A helical minibinder against lysozyme

The lysozyme surface covered by this 85-residue minibinder was a largely helical patch, where tyrosine and tryptophan rings lay among hydroxyl groups and positively charged side chains. All structures were computed, and every effect on binding was a prediction drawn from them rather than a measurement.

The target sequence was: IERKKYSDEEIAQRWVNDIKVAEKCVNDWANGKNLPQGAFEAAVSITFNVGCSKLKYSTLFKHAKNGDIQAMCDQFPRWKYANGKVLRGLEIRRQKERELCLADLHKS

The starting binder sequence was: MISEKELEKAKKFVLKEIKEDFEVLKKYKAGSDKWEEQVDNIIMNTYAFAEKYMKKRGYPDKVNEAFDLAMGSVEKKIEEIEKNQ

The predicted pose of the binder on its target:
């Protein structure tokens, strides 16, 4: 049915647009085009979740800009708070993002 | 459209609310894990206070502008603290 198709396409387009905003942020503020693929994907993931406004000033992005990928990846666990409270779901997500971030360091 | 004067008031409010966070930062060696953690805490608190102020003033769509304005001063202050070590 045409309505279901257009709704699914609209939802997919919203995801693409949201991801593009996060990708642009990482490229603009964290030297994303020069990051290893895993580090780039992890940076996009945390940026999508936390927001570009905060992360563009973060020490995580500073390490990324300097090419210090190990230090960058070790910053992910710091971003586990919502409303001043540690959320277990964010804590778990940050650990998975750190693992992704480090994935390509063994492939040099 | 929000005036430059309203954004400046937001910046002054934020800088007042986070003043003690800079005193905490001074206790840590620049570049250390504790220093970097506190820098990120200052960024988060700056956003939180900019958001609180702008929402109360009726400008929820301008939170990022207030935050960015405050961050100009925050970054300058952090550099000042680092240089004084």
């Amino acid at each position: 049915i045409e309505r279901k198709k257009y709704s699914d396409e609209e939802i997919a387009q919203r995801w693409v647009n949201d991801i593009k905003v996060a990708e642009k942020c990482v490229n603009d503020w964290a030297n994303g085009k020069n990051l290893p693929q895993g580090a780039f994907e992890a940076a996009v993931s945390i940026t999508f979740n936390v927001g570009c406004s905060k992360l563009k000033y973060s020490t995580l992005f500073k390490h990324a800009k300097n090419g210090d990928i190990q230090a960058m990846c070790d910053q992910f666990p710091r971003w586990k708070y919502a409303n001043g409270k540690v959320l277990r779901g964010l804590e778990i997500r940050r650990q998975k993002e750190r693992e992704l971030c480090l994935a390509d360091l063994h492939k040099s | 459209m929000i005036s430059e004067k309203e954004l400046e008031k937001a910046k002054k409010f934020v800088l007042k609310e986070i003043k003690e966070d800079f005193e905490v930062l001074k206790k840590y060696k620049a570049g250390s894990d504790k220093w970097e953690e506190q820098v990120d805490n200052i960024i988060m608190n700056t956003y939180a206070f900019a958001e609180k102020y702008m929402k109360k003033r009726g400008y929820p769509d301008k939170v990022n502008e207030a935050f960015d304005l405050a961050m100009g001063s925050v970054e300058k202050k952090i550099e000042e603290i680092e240089k004084n070590q």

The binder's second helix lay across target Thr59, His63, Gln75, Arg78 and Trp79 and extended to Lys54 and Tyr57. Its third helix met target Ser53, Lys54, Lys56 and Tyr57. Each trial was made from, and compared with, the best design so far, called the baseline.

In trial 1, the binder carrying p.Ile43Ser/p.Phe67Met was predicted to associate with the target more favorably than the starting design. Ile43, on the second helix, had rested against target Tyr57, which serine only grazed. On the third helix, methionine kept the contact of Phe67 with target Tyr57 but gave up Ser53 and Lys54. Binder Glu36 also lost its salt bridge to target Arg78, and binder Asp40 its packing against target Trp79. These losses did not explain the gain, and neither mutation could be credited alone. Both entered the baseline.

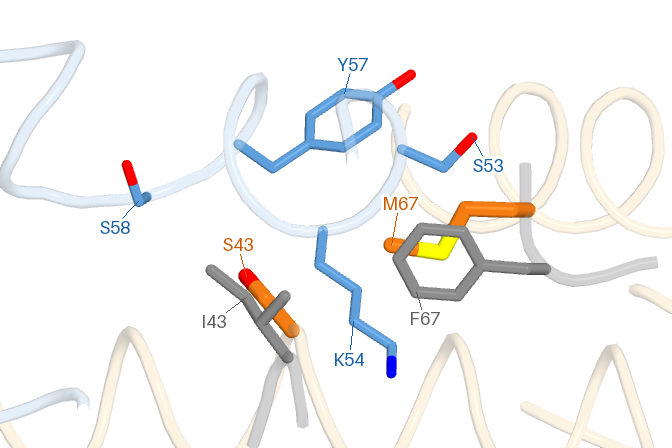
The p.Ile43Ser/p.Phe67Met mutations, with old side chains in gray, new ones in orange, and target Ser53, Lys54, Tyr57 and Ser58 in blue. Dashes in these pictures mark polar contacts in a single prediction; a bond that most other predictions lack is treated as absent in the text.

For p.Val74Ala in trial 2, the computed verdict was that binding held steady. Neither side chain at this third-helix position made lasting contact with the target. A salt bridge appeared between binder Glu75 and target Lys62 without evident benefit, and the baseline was unchanged.

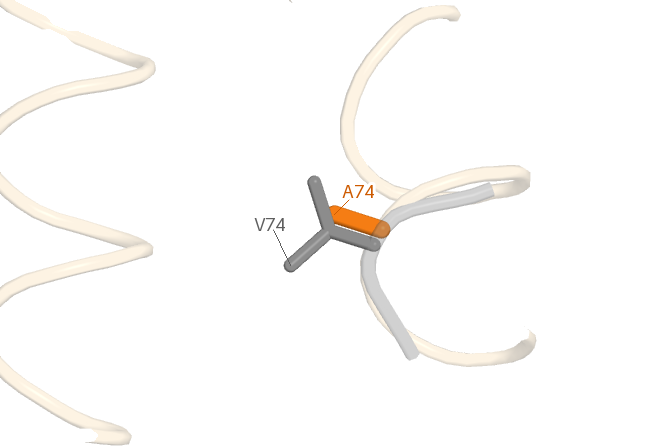
The p.Val74Ala mutation, with no target residue near enough to be drawn.

The p.Asp40Gln/p.Met44Asp substitutions of trial 3 greatly reduced predicted affinity. In the baseline's second helix, Asp40 had hydrogen bonded to the backbone and side chain of target Thr59 and paired with Arg78, while Met44 lay against target Lys54 and Trp79. The variant could not be placed reliably and was discarded. Removing a well-partnered charge and putting a new one beside an aromatic ring were both plausible causes.

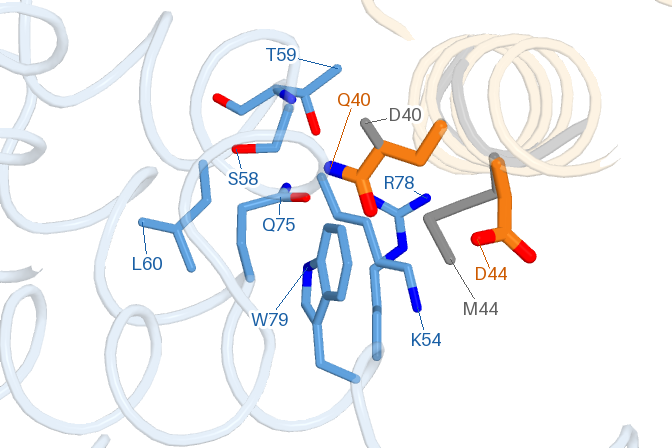
The p.Asp40Gln/p.Met44Asp variant laid onto the baseline pose, near target Lys54, Thr59, Arg78 and Trp79.

Relative to the baseline, p.Asp40Met/p.Asn64Gln in trial 4 seemed to strongly disfavor the modelled complex. No dependable binding arrangement emerged, and the pair was dropped. Methionine lacked the carboxylate with which binder Asp40 had held target Thr59 and Arg78. The longer glutamine may also have disturbed the hydrogen bond from third-helix Asn64 to target Ser53.

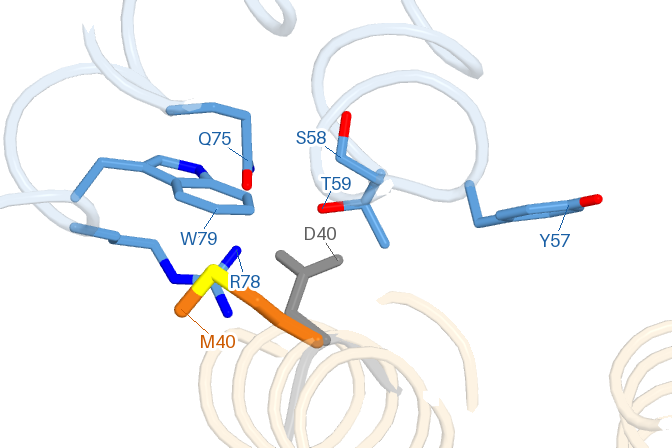
The p.Asp40Met mutation laid onto the baseline pose, near target Thr59, Gln75, Arg78 and Trp79.

In trial 5, p.Tyr47Lys likely made a much looser binder, according to the prediction. The second-helix tyrosine had covered target Ser53 and Lys54, whereas the variant's placement was uncertain. Replacing a broad ring with a positive charge beside a target lysine probably exchanged packing for repulsion. Tyrosine was retained.

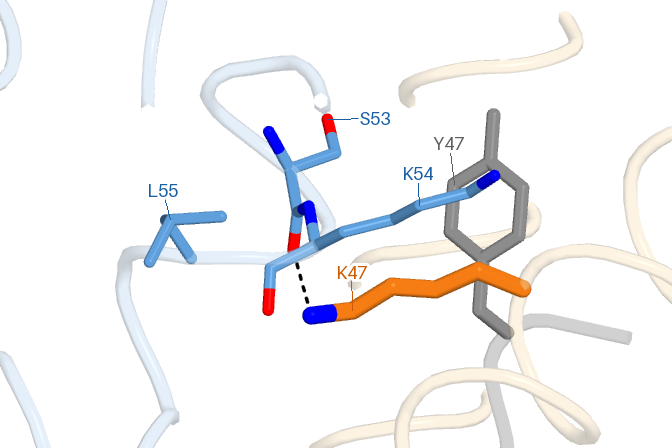
The p.Tyr47Lys mutation beside target Ser53, Lys54 and Leu55.

For the binder carrying p.Met71Phe/p.Glu75Asp in trial 6, predicted association was strongly disfavored. Both original third-helix residues had leaned on target Tyr57. Phenylalanine still did, but the shorter aspartate instead formed a salt bridge with target Lys62, and binder Ser43 gained a hydrogen bond to the target Tyr57 backbone. The new polar contacts apparently could not offset altered packing around the ring, and neither mutation was kept.

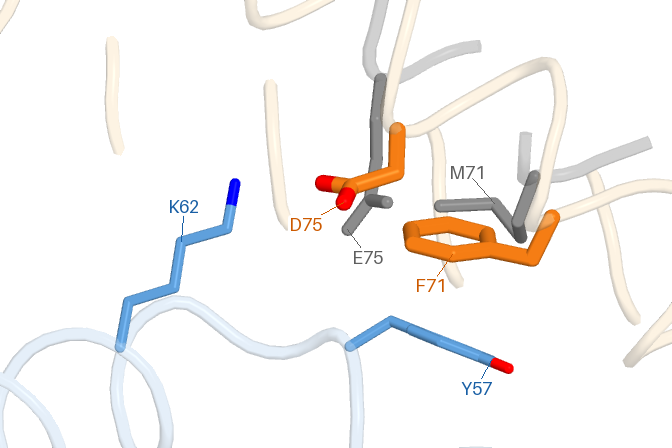
The p.Met71Phe/p.Glu75Asp mutations with target Tyr57 and Lys62.

The computed verdict on p.Asp68Phe in trial 7 was that binding worsened sharply. From the third helix, Asp68 had formed a salt bridge with target Lys56 and a hydrogen bond with Tyr57. Phenylalanine could supply neither, which probably explained why no convincing complex was found. Aspartate stayed.

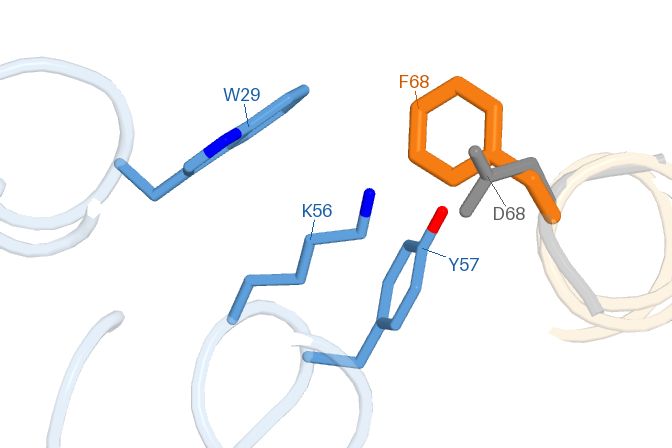
The p.Asp68Phe variant laid onto the baseline pose, with target Trp29, Lys56 and Tyr57.

The p.Glu37Lys substitution of trial 8 was roughly neutral for predicted affinity. Glu37, on the second helix, had only brushed target Arg78. Lysine settled against that arginine, and binder Glu36 regained its salt bridge to it. Tolerance of a charge reversal suggested a peripheral role for position 37, and the baseline stood.

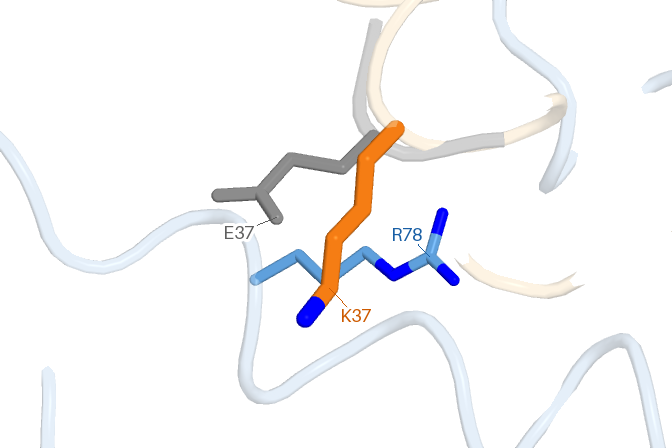
The p.Glu37Lys mutation beside target Arg78.

Relative to the baseline, p.Glu37Asp/p.Glu75Lys in trial 9 appeared to disfavor complex formation heavily in the model. Binder Asp37 gained packing and a salt bridge with target Arg78, and binder Lys75 touched target Tyr57 as glutamate had, so the contacts did not explain the loss. A positive charge at position 75 may have suited this lysine-rich surface poorly, but it was not tested alone. The pair was set aside.

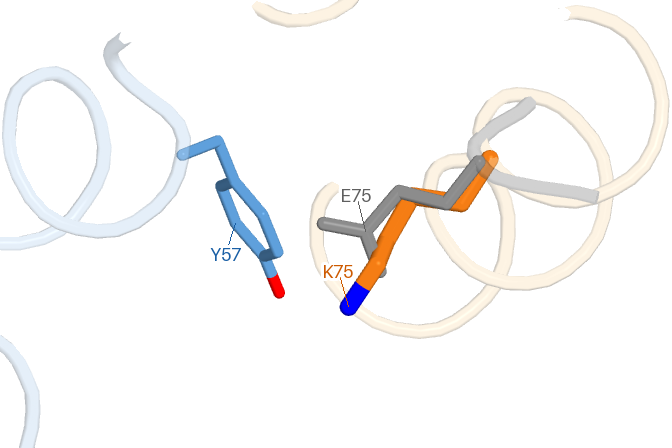
The p.Glu75Lys mutation beside target Tyr57.

In trial 10, p.Glu37Gln/p.Asp68Pro was predicted to give a far looser binder. The variant had no trustworthy position on the target and was not kept. Binder Glu37 had scarcely reached target Arg78, whereas proline removed the carboxylate that engaged target Lys56 and Tyr57 and could also have distorted the third helix. Position 68 was thus the likelier cause, in keeping with trial 7.

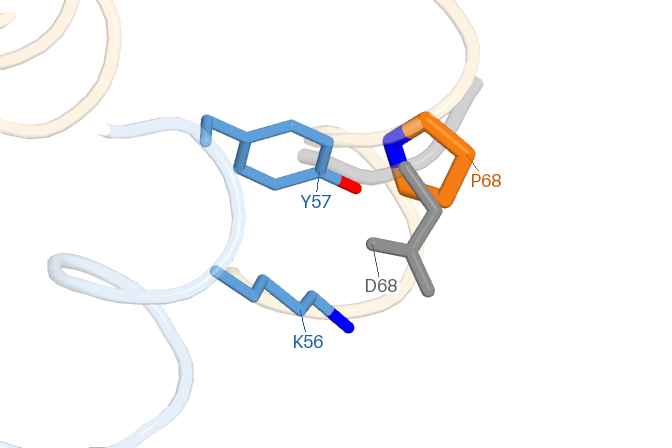
The p.Asp68Pro mutation with target Lys56 and Tyr57.

For the binder carrying p.Asp40Leu in trial 11, computed association was far less favorable, and the complex could not be modelled with confidence. Leucine resembled aspartate in shape but could neither hydrogen bond to target Thr59 nor pair with Arg78. This single mutation, which was rejected, supported the inference from trials 3 and 4 that the site required a carboxylate.

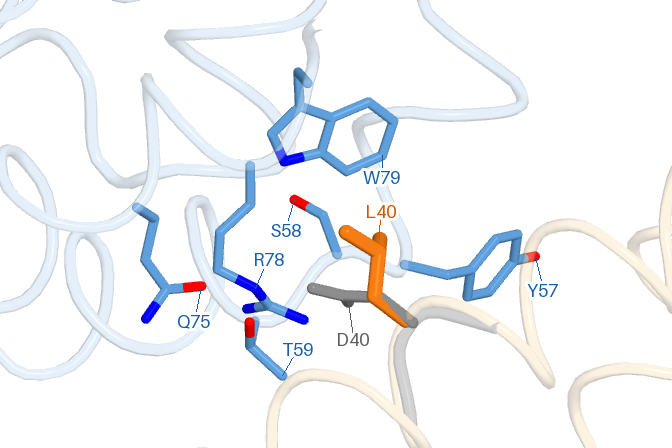
The p.Asp40Leu variant laid onto the baseline pose, near target Thr59, Gln75, Arg78 and Trp79.

For p.Ser43Val in trial 12, the verdict was an improvement in predicted binding. Where serine had hardly reached target Tyr57, valine fitted against both Tyr57 and Lys54, and binder Asp40 recovered its contact with target Trp79. A compact nonpolar side chain plausibly filled the space between the ring and the hydrocarbon stem of the lysine. Val43 joined the baseline.

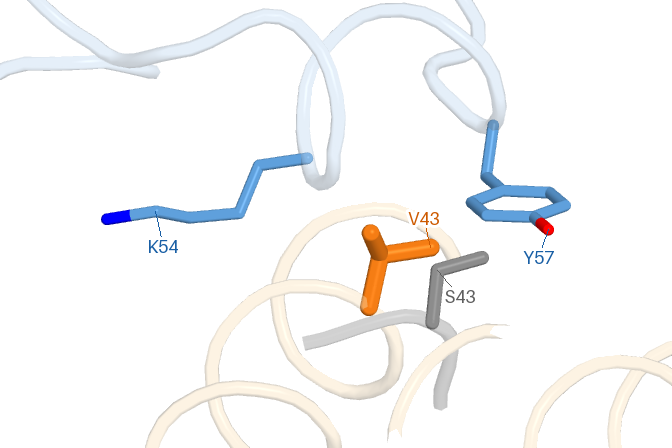
The p.Ser43Val mutation with target Lys54 and Tyr57.

The p.Glu36Lys/p.Met44Val substitutions of trial 13 reduced predicted affinity. On the second helix, Lys36 preserved packing with target Thr59 and a hydrogen bond to His63 but lost the salt bridge to Arg78. Binder Val44 still met target Trp79, as methionine had. Either charge repulsion or the shorter reach of valine could have been responsible, and neither mutation was carried forward.

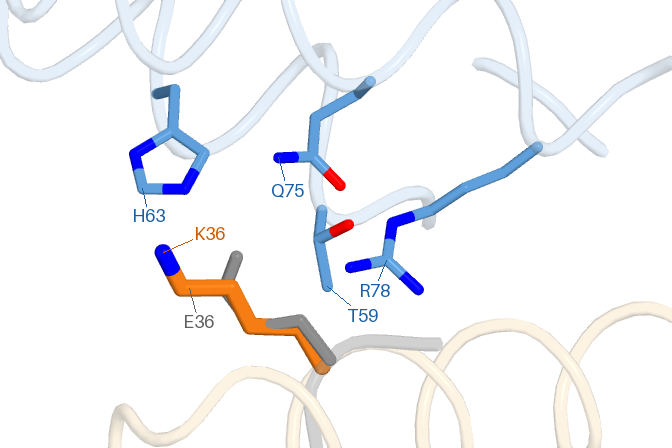
The p.Glu36Lys mutation with target Thr59, His63, Gln75 and Arg78.

Relative to the baseline, p.Ile2Val/p.Val74Ala in trial 14 seemed to favor formation of the modelled complex. Neither position, in the first and third helices respectively, touched the target consistently before or after, so the contacts offered no explanation. Although p.Val74Ala alone had been neutral, that was on an earlier baseline, and the gain could not be assigned firmly to p.Ile2Val. Both were adopted.

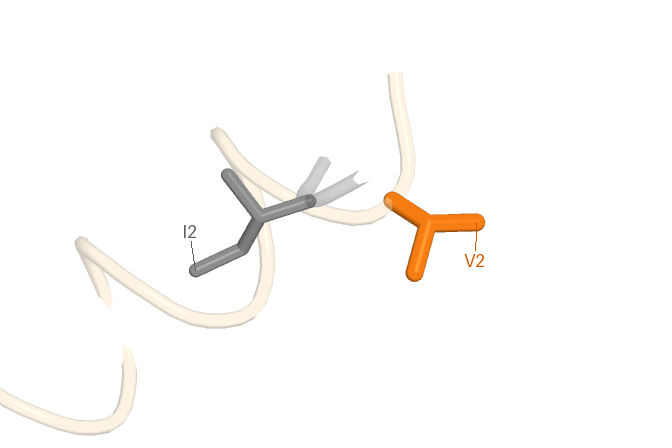
The p.Ile2Val mutation, with the old binder laid onto the new pose and no target residue near enough to be drawn.

In trial 15, p.Met67Ile was expected to make the binder much looser. Methionine had reached target Tyr57, whereas isoleucine made no persistent target contact. Binder Asn64 lost its hydrogen bond to target Ser53 and binder Glu37 its packing against target Arg78, although binder Glu36 gained a hydrogen bond to target Gln75. The branched isoleucine probably lacked the reach of methionine or the original phenylalanine, and it was not adopted.

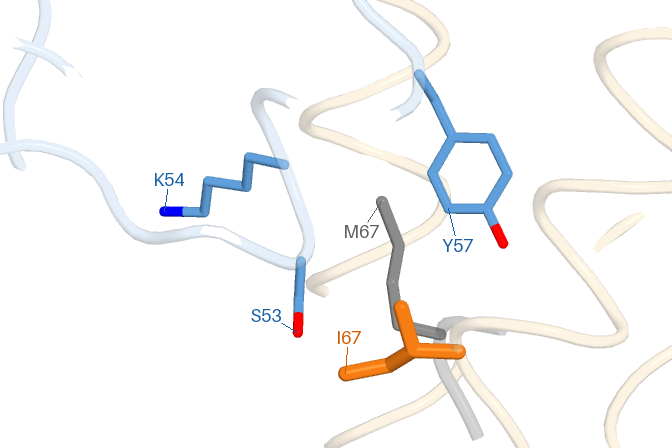
The p.Met67Ile mutation with target Ser53, Lys54 and Tyr57.

For the binder carrying p.Glu36Ala/p.Tyr47Phe in trial 16, predicted association fell far below the baseline. Binder Ala36 still touched target Thr59 but lost the packing and hydrogen bond with His63 and the salt bridge to Arg78. Binder Phe47, lacking the hydroxyl, kept target Lys54 but no longer met Ser53. Either loss could have mattered, and the baseline remained.

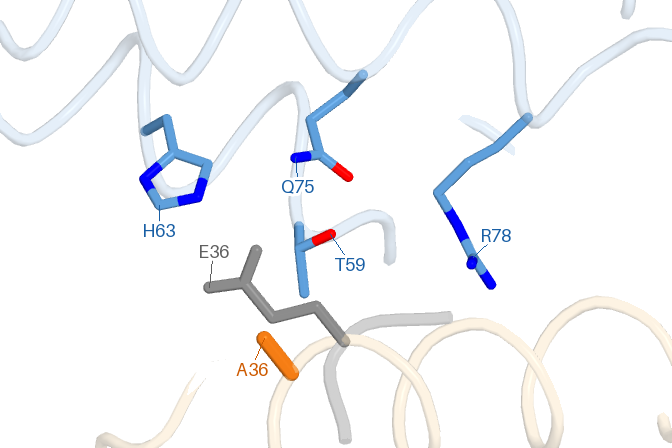
The p.Glu36Ala mutation with target Thr59, His63, Gln75 and Arg78.

The best design was therefore that of trial 14, which differed from the start by p.Ile2Val/p.Ile43Val/p.Phe67Met/p.Val74Ala. It was predicted to bind far better than the starting design, with a confidently modelled interface.

Its sequence was: MVSEKELEKAKKFVLKEIKEDFEVLKKYKAGSDKWEEQVDNIVMNTYAFAEKYMKKRGYPDKVNEAMDLAMGSAEKKIEEIEKNQ

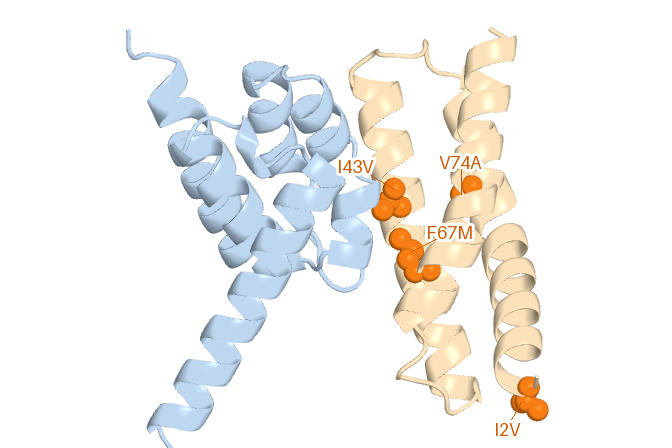
The whole final complex, with the target in pale blue, the binder in pale orange and the side chains that differed from the start as orange spheres.

Overall, the predictions favored a binder with acidic anchors: Asp40 at target Thr59, and Asp68 at target Lys56 and Tyr57. They also favored well-fitted packing, from a compact Val43 against target Lys54 and Tyr57, an aromatic Tyr47 over target Ser53 and Lys54, and a long, flexible Met67 reaching target Tyr57. Evidence from paired mutations, necessarily weaker, supported keeping binder Glu36 by target His63 and Arg78, Met44 on target Trp79, Asn64 by target Ser53, and Met71 and Glu75 around target Tyr57. The predictions argued against replacing either anchoring aspartate, placing lysine at binder position 47 or isoleucine at 67, and treating a new salt bridge as sufficient evidence of a better design.